Client: The target is a DUF1858 domain-containing protein, with this sequence: MDADKIPQEDLSTPTSDGLDLTDTITGETRLADLLRSYPWLRDKLQSINPAFKMLTTPFARLMIPKVSVAMMSERSGTDLEELITKLGQLIAEHERAK

The starting minibinder is: SPTPEDMRELEIAAKLLEEFYEKLKKEDSKKALKKYAKKLAKKVKSPKIKRIVMKILNMLIEIKEKGEKVTKEQVVNALYMLFLIEQ

Predicted starting complex, target first:
């Protein structure tokens, strides 16, 4: 019985590989989950907002487990929907360029 | 949000981290650096801020051992960011 895993959008086969693209990124998405799926993204976040440059330092190891996309929006001053859109664009561009 | 006392303690902690950063340039002994870190952390009264300071001090020692670089500004920014995140 896997009652703790029944949101409607997750009835597909969620795996340990991380998040599907744009339909699943929300303010509640955890940065740790995004970086698990897309490790290269850590070095690209500053292209969205210079405030994210801190995440390229060794101190990021202390921060990433506790940070959501909403917190990134709030702390950087980046509009939440804009942040979500830009994250999706970076992921789509990177996946297409493989 | 930080109280006035939290802001006072964060300013104390920031000065201590800057002091440690300068010591890190001159001292190569891990044992000496750990001893100095504990001495500095005792000056922080807030248990939450002291815990954050110790995490940062231990990471700075690791950074030096690995030959990595951070700026003094990044160290101080990490203090304030971790305080806000770990509320």
């Amino acid at each position: 019985m896997d009652a703790d895993k029944i949101p409607q959008e997750d009835l597909s086969t969620p795996t340990s590989d991380g998040l599907d693209l744009t339909d699943t990124i929300t303010g509640e998405t955890r940065l740790a989950d995004l970086l698990r799926s897309y490790p290269w993204l850590r070095d690209k976040l500053q292209s969205i907002n210079p405030a994210f440059k801190m995440l390229t330092t060794p101190f990021a190891r202390l921060m990433i487990p506790k940070v959501s996309v909403a917190m990134m929006s709030e702390r950087s001053g980046t509009d939440l929907e804009e942040l979500i859109t830009k994250l999706g664009q970076l992921i789509a561009e990177h996946e297409r360029a493989k | 949000s930080p109280t006035p006392e939290d802001m006072r303690e964060l300013e104390i902690a920031a000065k201590l981290l800057e002091e440690f950063y300068e010591k890190l340039k001159k001292e190569d002994s891990k044992k000496a650096l750990k001893k100095y870190a504990k001495k500095l952390a005792k000056k922080v009264k807030s248990p939450k801020i002291k815990r954050i300071v110790m995490k940062i001090l231990n990471m700075l020692i690791e950074i030096k051992e690995k030959g990595e670089k951070v700026t003094k500004e990044q160290v101080v920014n990490a203090l304030y960011m971790l305080f806000l995140i770990e509320q």

Consultant: All structures and outcomes here are computed predictions, with no binding measurements behind them.

Client: The first trial is Leu60→Phe + Leu84→Ile. Binder Leu60, in helix 3, touches target Phe59, and Leu84, in helix 4, touches target Arg75. Does this make a better or a worse binder?

Consultant: Neither; predicted binding stays comparable. Both replacements keep their partners, while binder Glu62 loses its salt bridge to target Arg61. The hydrophobic swaps seem tolerated, but only improvements enter the parent sequence, the best design so far, so neither is kept.

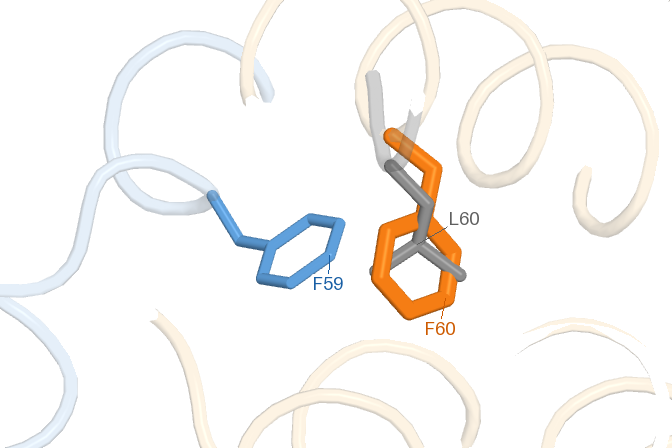
Leu60→Phe beside target Phe59, with the old side chain gray, the new one orange and the target blue. Here and below, any dashes link polar atoms that lie close in one sampled model; the text counts only contacts that most of the models share.

Client: Binder Ile85, in helix 4, lies against target Met63, Lys66, Val67 and Met71. Is Leu60→Met + Ile85→Arg predicted to be the better binder?

Consultant: No, it is predicted to be far worse, and cannot be placed reliably on the target. A charge in that largely hydrophobic patch is the likely problem, though the two changes are not separated.

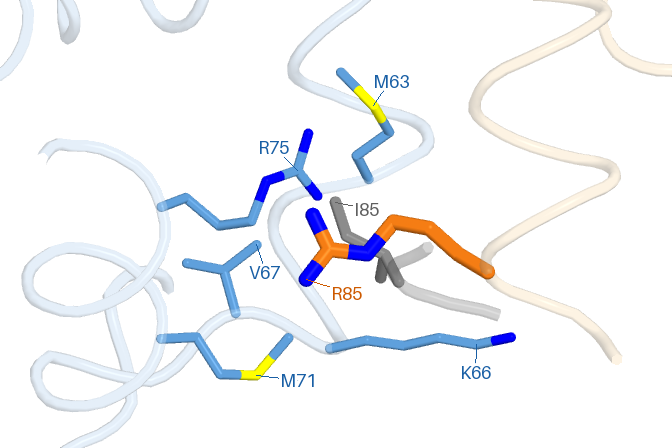
Ile85→Arg with target Met63, Lys66, Val67, Met71 and Arg75.

Client: Val70, in a binder loop, rests on target Pro58 and Phe59. Does Val70→Met improve complementarity?

Consultant: No, predicted binding worsens sharply. Methionine keeps target Phe59, but both it and binder Met59 lose target Pro58. A compact, branched side chain probably fits here better than a long, flexible one.

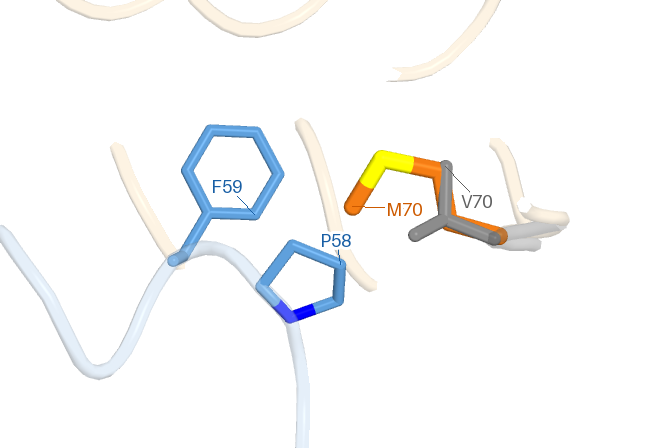
Val70→Met with target Pro58 and Phe59.

Client: In binder helix 4, Gln74 touches target Thr57 and Asn77 touches target Met54. What is the predicted consequence of Gln74→Trp + Asn77→Val?

Consultant: Decline. Tryptophan reaches target Lys53, Met54 and Thr57, valine keeps Met54, and binder Glu68 gains a salt bridge to target Arg61. Binder Met59 loses target Pro58, but the contacts do not clearly explain the result. Touching more of the target is no guarantee of a gain.

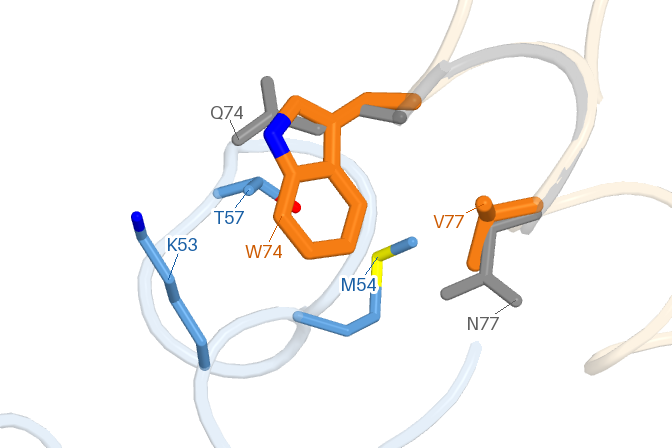
Gln74→Trp + Asn77→Val with target Lys53, Met54 and Thr57.

Client: Binder Met59, in helix 3, contacts target Pro58, Phe59, Arg61 and Leu62, while Val75, in helix 4, meets target Phe59. If the parent sequence acquires Met59→Tyr + Val75→Thr, which way does binding move?

Consultant: Steeply downward, the prediction says, with no dependable bound arrangement. A rigid ring may not fit where methionine bends, or threonine may be too polar; this pair alone cannot tell us which.

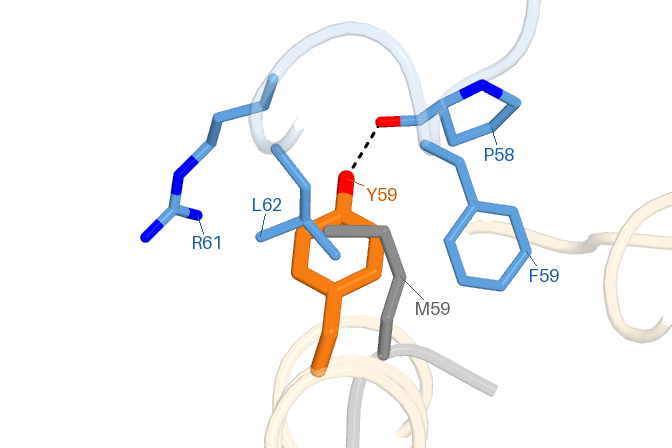
Met59→Tyr with target Pro58, Phe59, Arg61 and Leu62.

Client: Binder Ile63, in helix 3, covers target Pro58 and Phe59, and Ile85 sits in the patch around target Met63. Would you expect Ile63→Thr + Ile85→Leu to destabilise the complex?

Consultant: Yes, it is predicted to be less stable. Threonine holds only target Pro58, and leucine keeps target Met63 and Val67 but loses Lys66 and Met71. Both sites give up packing, which suggests that shape matters as well as hydrophobicity.

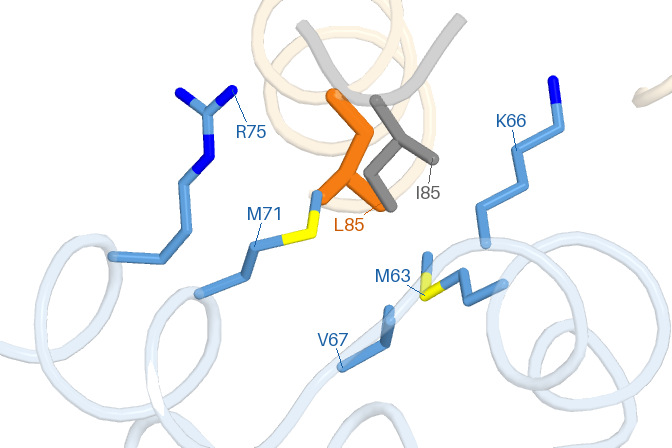
Ile85→Leu with target Met63, Lys66, Val67, Met71 and Arg75.

Client: Leu82, in binder helix 4, presses against target Leu62 and Met63. Does Leu82→Ala give a better or a worse binder?

Consultant: A worse one, as modelled. Alanine hardly reaches either residue. Binder Lys55 and Ile56 pick up contact with target Leu62, but apparently cannot make up for the missing hydrophobic bulk.

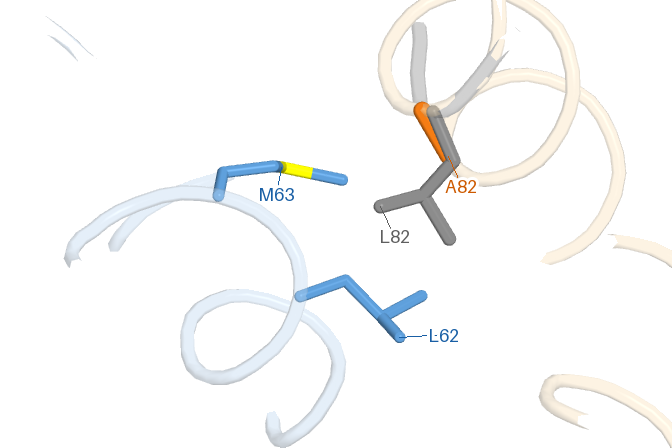
Leu82→Ala with target Leu62 and Met63.

Client: Binder Glu62, in helix 3, forms a salt bridge with target Arg61, and Ile85 still occupies its hydrophobic patch. Is Glu62→Leu + Ile85→Pro predicted to bind better?

Consultant: No, far worse, and the prediction settles on no trustworthy placement. Leucine cannot form the salt bridge, and proline lacks the backbone hydrogen bond donor a helix needs. Either could contribute.

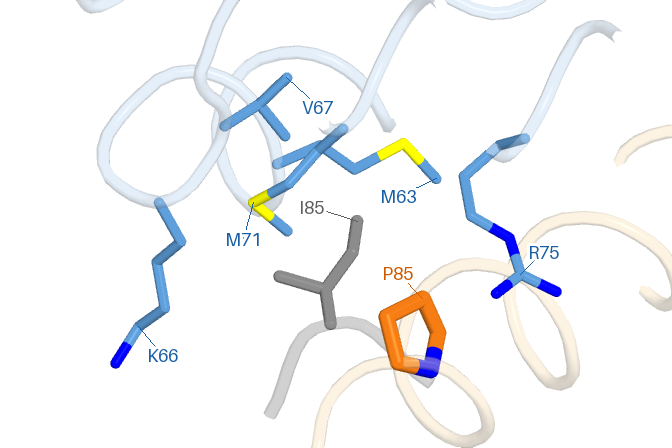
Ile85→Pro, overlaid on the parent sequence's pose, with target Met63, Lys66, Val67, Met71 and Arg75.

Client: Binder Lys66, in helix 3, sits near the likewise positive target Arg61, and Ala78, in helix 4, touches target Phe59. Does Lys66→Asp + Ala78→Leu improve complementarity?

Consultant: No, predicted binding worsens greatly, and the binder's position becomes uncertain. Aspartate should relieve the repulsion, so I suspect that leucine overfills the space beside target Phe59, although no variant isolates it.

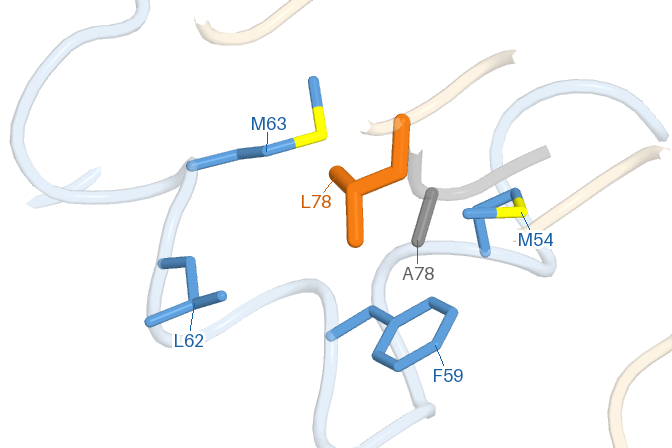
Ala78→Leu with target Met54, Phe59, Leu62 and Met63.

Client: Back to binder Asn77, which touches target Met54 from helix 4. What verdict describes the predicted effect of Asn77→Lys?

Consultant: Improvement. Lysine stays on target Met54, and binder Gln74 and Met81 now join it, while Gln74 leaves target Thr57 and binder Leu60 leaves target Phe59. Lysine's long hydrocarbon stem may help enclose the methionine while its charge stays in water. This change enters the parent sequence.

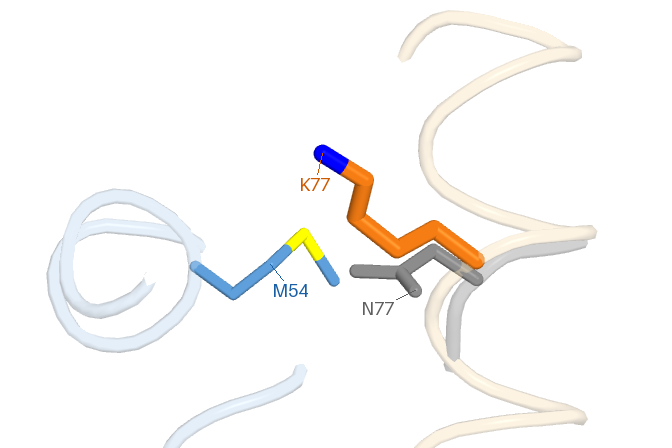
Asn77→Lys with target Met54.

Client: Binder Val75 meets target Phe59, and Leu82 meets target Leu62 and Met63. If the new parent sequence acquires Val75→Leu + Leu82→Phe, where does binding go?

Consultant: A long way down, by the prediction. Both larger residues keep the same partners, so the contacts offer little explanation. Extra bulk may keep helix 4 from seating comfortably.

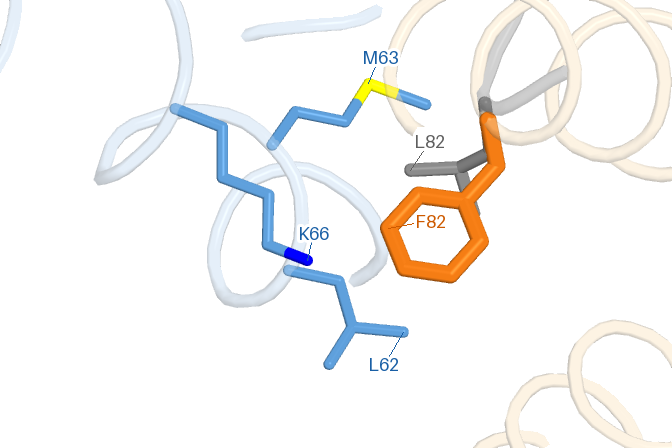
Leu82→Phe with target Leu62, Met63 and Lys66.

Client: Asp6, in binder helix 1, has no steady contact with the target, while Val75 lies on target Phe59. Would you expect Asp6→Glu + Val75→Thr to destabilise the complex?

Consultant: No, it is predicted to be stabilised, and both changes are carried forward. Glu6 makes no lasting contact, Thr75 keeps target Phe59, and binder Ile63 and Glu68 gain target Phe59 and Pro58, respectively. Threonine, similar in shape to valine, is the likelier contributor, but is not isolated. Its acceptance here points to tyrosine as the trouble in Met59→Tyr + Val75→Thr.

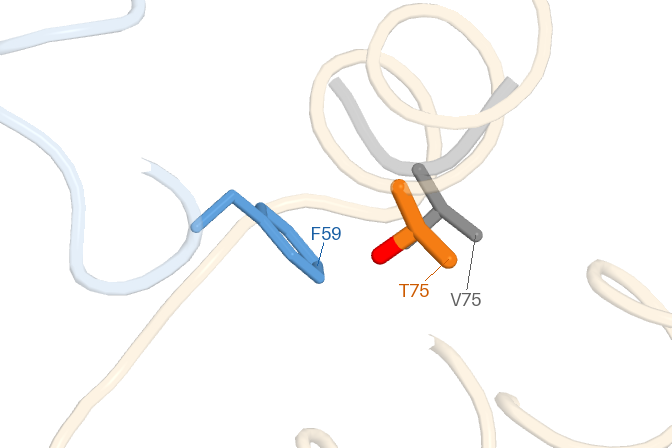
Val75→Thr with target Phe59.

Client: At the end of binder helix 4, Ile85 contacts target Met63, Lys66, Val67 and Met71, and Glu86 now forms a salt bridge with that lysine. Is the binder better or worse with Ile85→Asn + Glu86→Tyr?

Consultant: Far worse in the prediction. Asparagine only grazes target Arg75, and tyrosine finds no steady partner. Losing hydrophobic packing and a charge pair together probably releases this end of the helix.

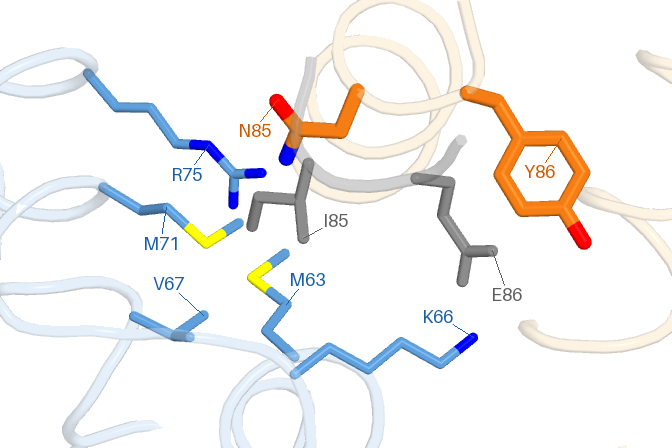
Ile85→Asn + Glu86→Tyr with target Met63, Lys66, Val67, Met71 and Arg75.

Client: Binder Met59 currently touches target Phe59, Arg61 and Leu62. Is Met59→Glu predicted to be the better binder?

Consultant: No, it is predicted to be comparable, so methionine stays. Glutamate keeps target Phe59 and Leu62 and forms a salt bridge with Arg61. That pairing may just repay the cost of partly burying a charge.

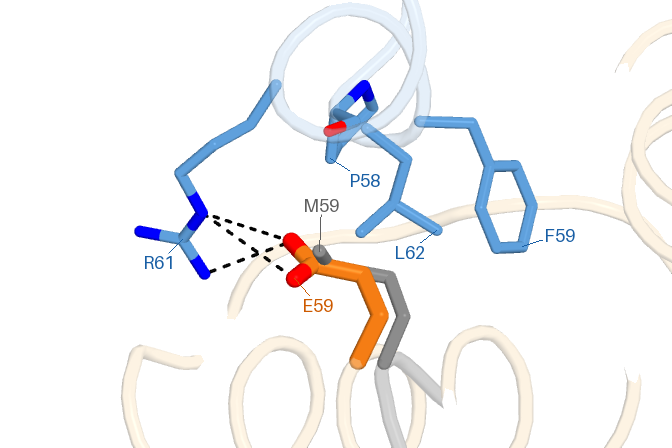
Met59→Glu with target Pro58, Phe59, Arg61 and Leu62.

Client: Binder Val70 sits on target Pro58 and Phe59, and Leu82 on target Leu62 and Met63. Does Val70→Leu + Leu82→Ile improve the fit?

Consultant: No, modelled binding worsens. Both keep their partners and Leu70 adds target Thr57, but binder Ile63 loses target Phe59 and binder Glu68 loses target Pro58. A longer loop residue may displace its neighbours, though the altered branching at 82 could also matter.

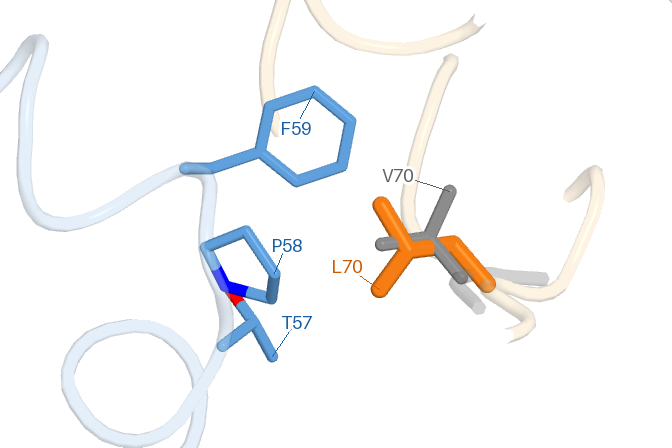
Val70→Leu with target Thr57, Pro58 and Phe59.

Client: In binder helix 3, Lys55 touches target Leu62 and lies near target Lys66, while Ile56 touches target Phe59. What is predicted for Lys55→Glu + Ile56→Leu?

Consultant: Improvement. Glu55 forms a salt bridge with target Lys66, and Leu56 spans target Phe59 and Leu62, although binder Gln74 leaves target Met54. Turning repulsion into attraction and extending the packing could both help. Both changes join the parent sequence.

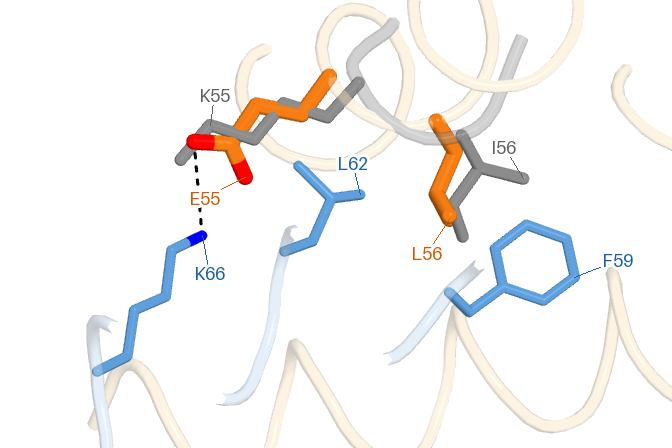
Lys55→Glu + Ile56→Leu with target Phe59, Leu62 and Lys66.

Client: Binder Glu62 pairs with target Arg61. If the parent sequence acquires Glu62→Asp, which way does binding move?

Consultant: Probably nowhere; the prediction is about level. The shorter acid still forms the salt bridge, suggesting that the flexible arginine accommodates either length. Glutamate stays.

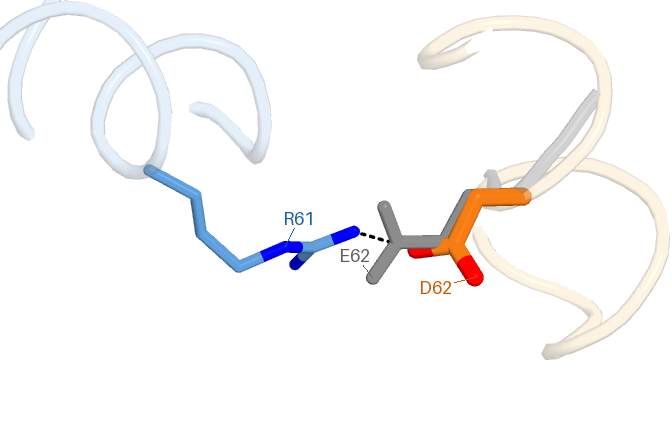
Glu62→Asp with target Arg61.

Client: Binder Glu62 and the loop residue Glu68 both pair with target Arg61, and Glu68 also touches target Pro58. Would you expect Glu62→Pro + Glu68→His to destabilise the complex?

Consultant: Yes, severely, according to the prediction. Proline has no stable target contact, and histidine only brushes target Pro58. Both salt bridges disappear, which probably accounts for much of the loss, and proline may also distort helix 3.

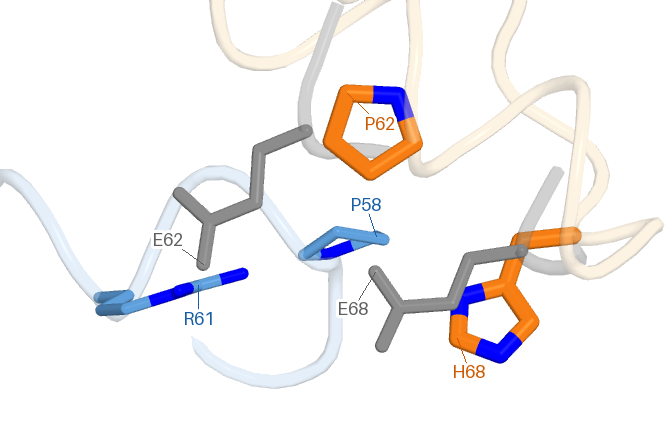
Glu62→Pro + Glu68→His with target Pro58 and Arg61.

Client: Which design comes out best overall?

Consultant: The one carrying Asp6→Glu + Lys55→Glu + Ile56→Leu + Val75→Thr + Asn77→Lys. It is predicted to bind far better than the starting design, with a confidently modelled interface. Its sequence is: SPTPEEMRELEIAAKLLEEFYEKLKKEDSKKALKKYAKKLAKKVKSPKIKRIVMELLNMLIEIKEKGEKVTKEQTVKALYMLFLIEQ

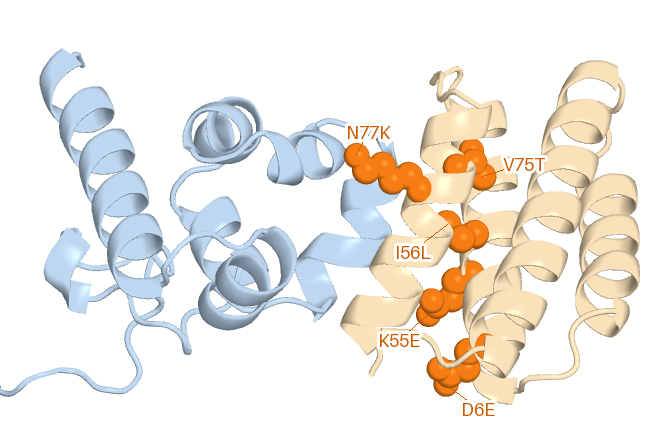
The whole final complex, with the target pale blue, the binder pale orange and side chains that differ from the start as orange spheres.

Client: What does this target want from a binder?

Consultant: The predictions favor a closely fitted, mostly hydrophobic face built from helices 3 and 4 and their connecting loop. Binder Leu56, Met59, Leu60, Ile63, Val70, Thr75 and Ala78 gather around target Phe59. Binder Leu82 covers target Leu62 and Met63, Ile85 fills the patch at target Met63, Val67 and Met71, and Lys77 and Met81 meet target Met54. Around that face, they favor acids opposite the target's positive charges: binder positions 55 and 86 for target Lys66, and 62 and 68 for target Arg61, with either acid serving at 62.

They favor keeping valine at binder position 70, leucine at 82 and isoleucine at 85, while 59 accepts flexible methionine or glutamate. Single changes argue against lengthening 70 or shrinking 82. Paired changes argue, less certainly, against a ring at 59 or 74, extra bulk at 75, 78 or 82, polar or charged residues at 85, and proline in either interface helix.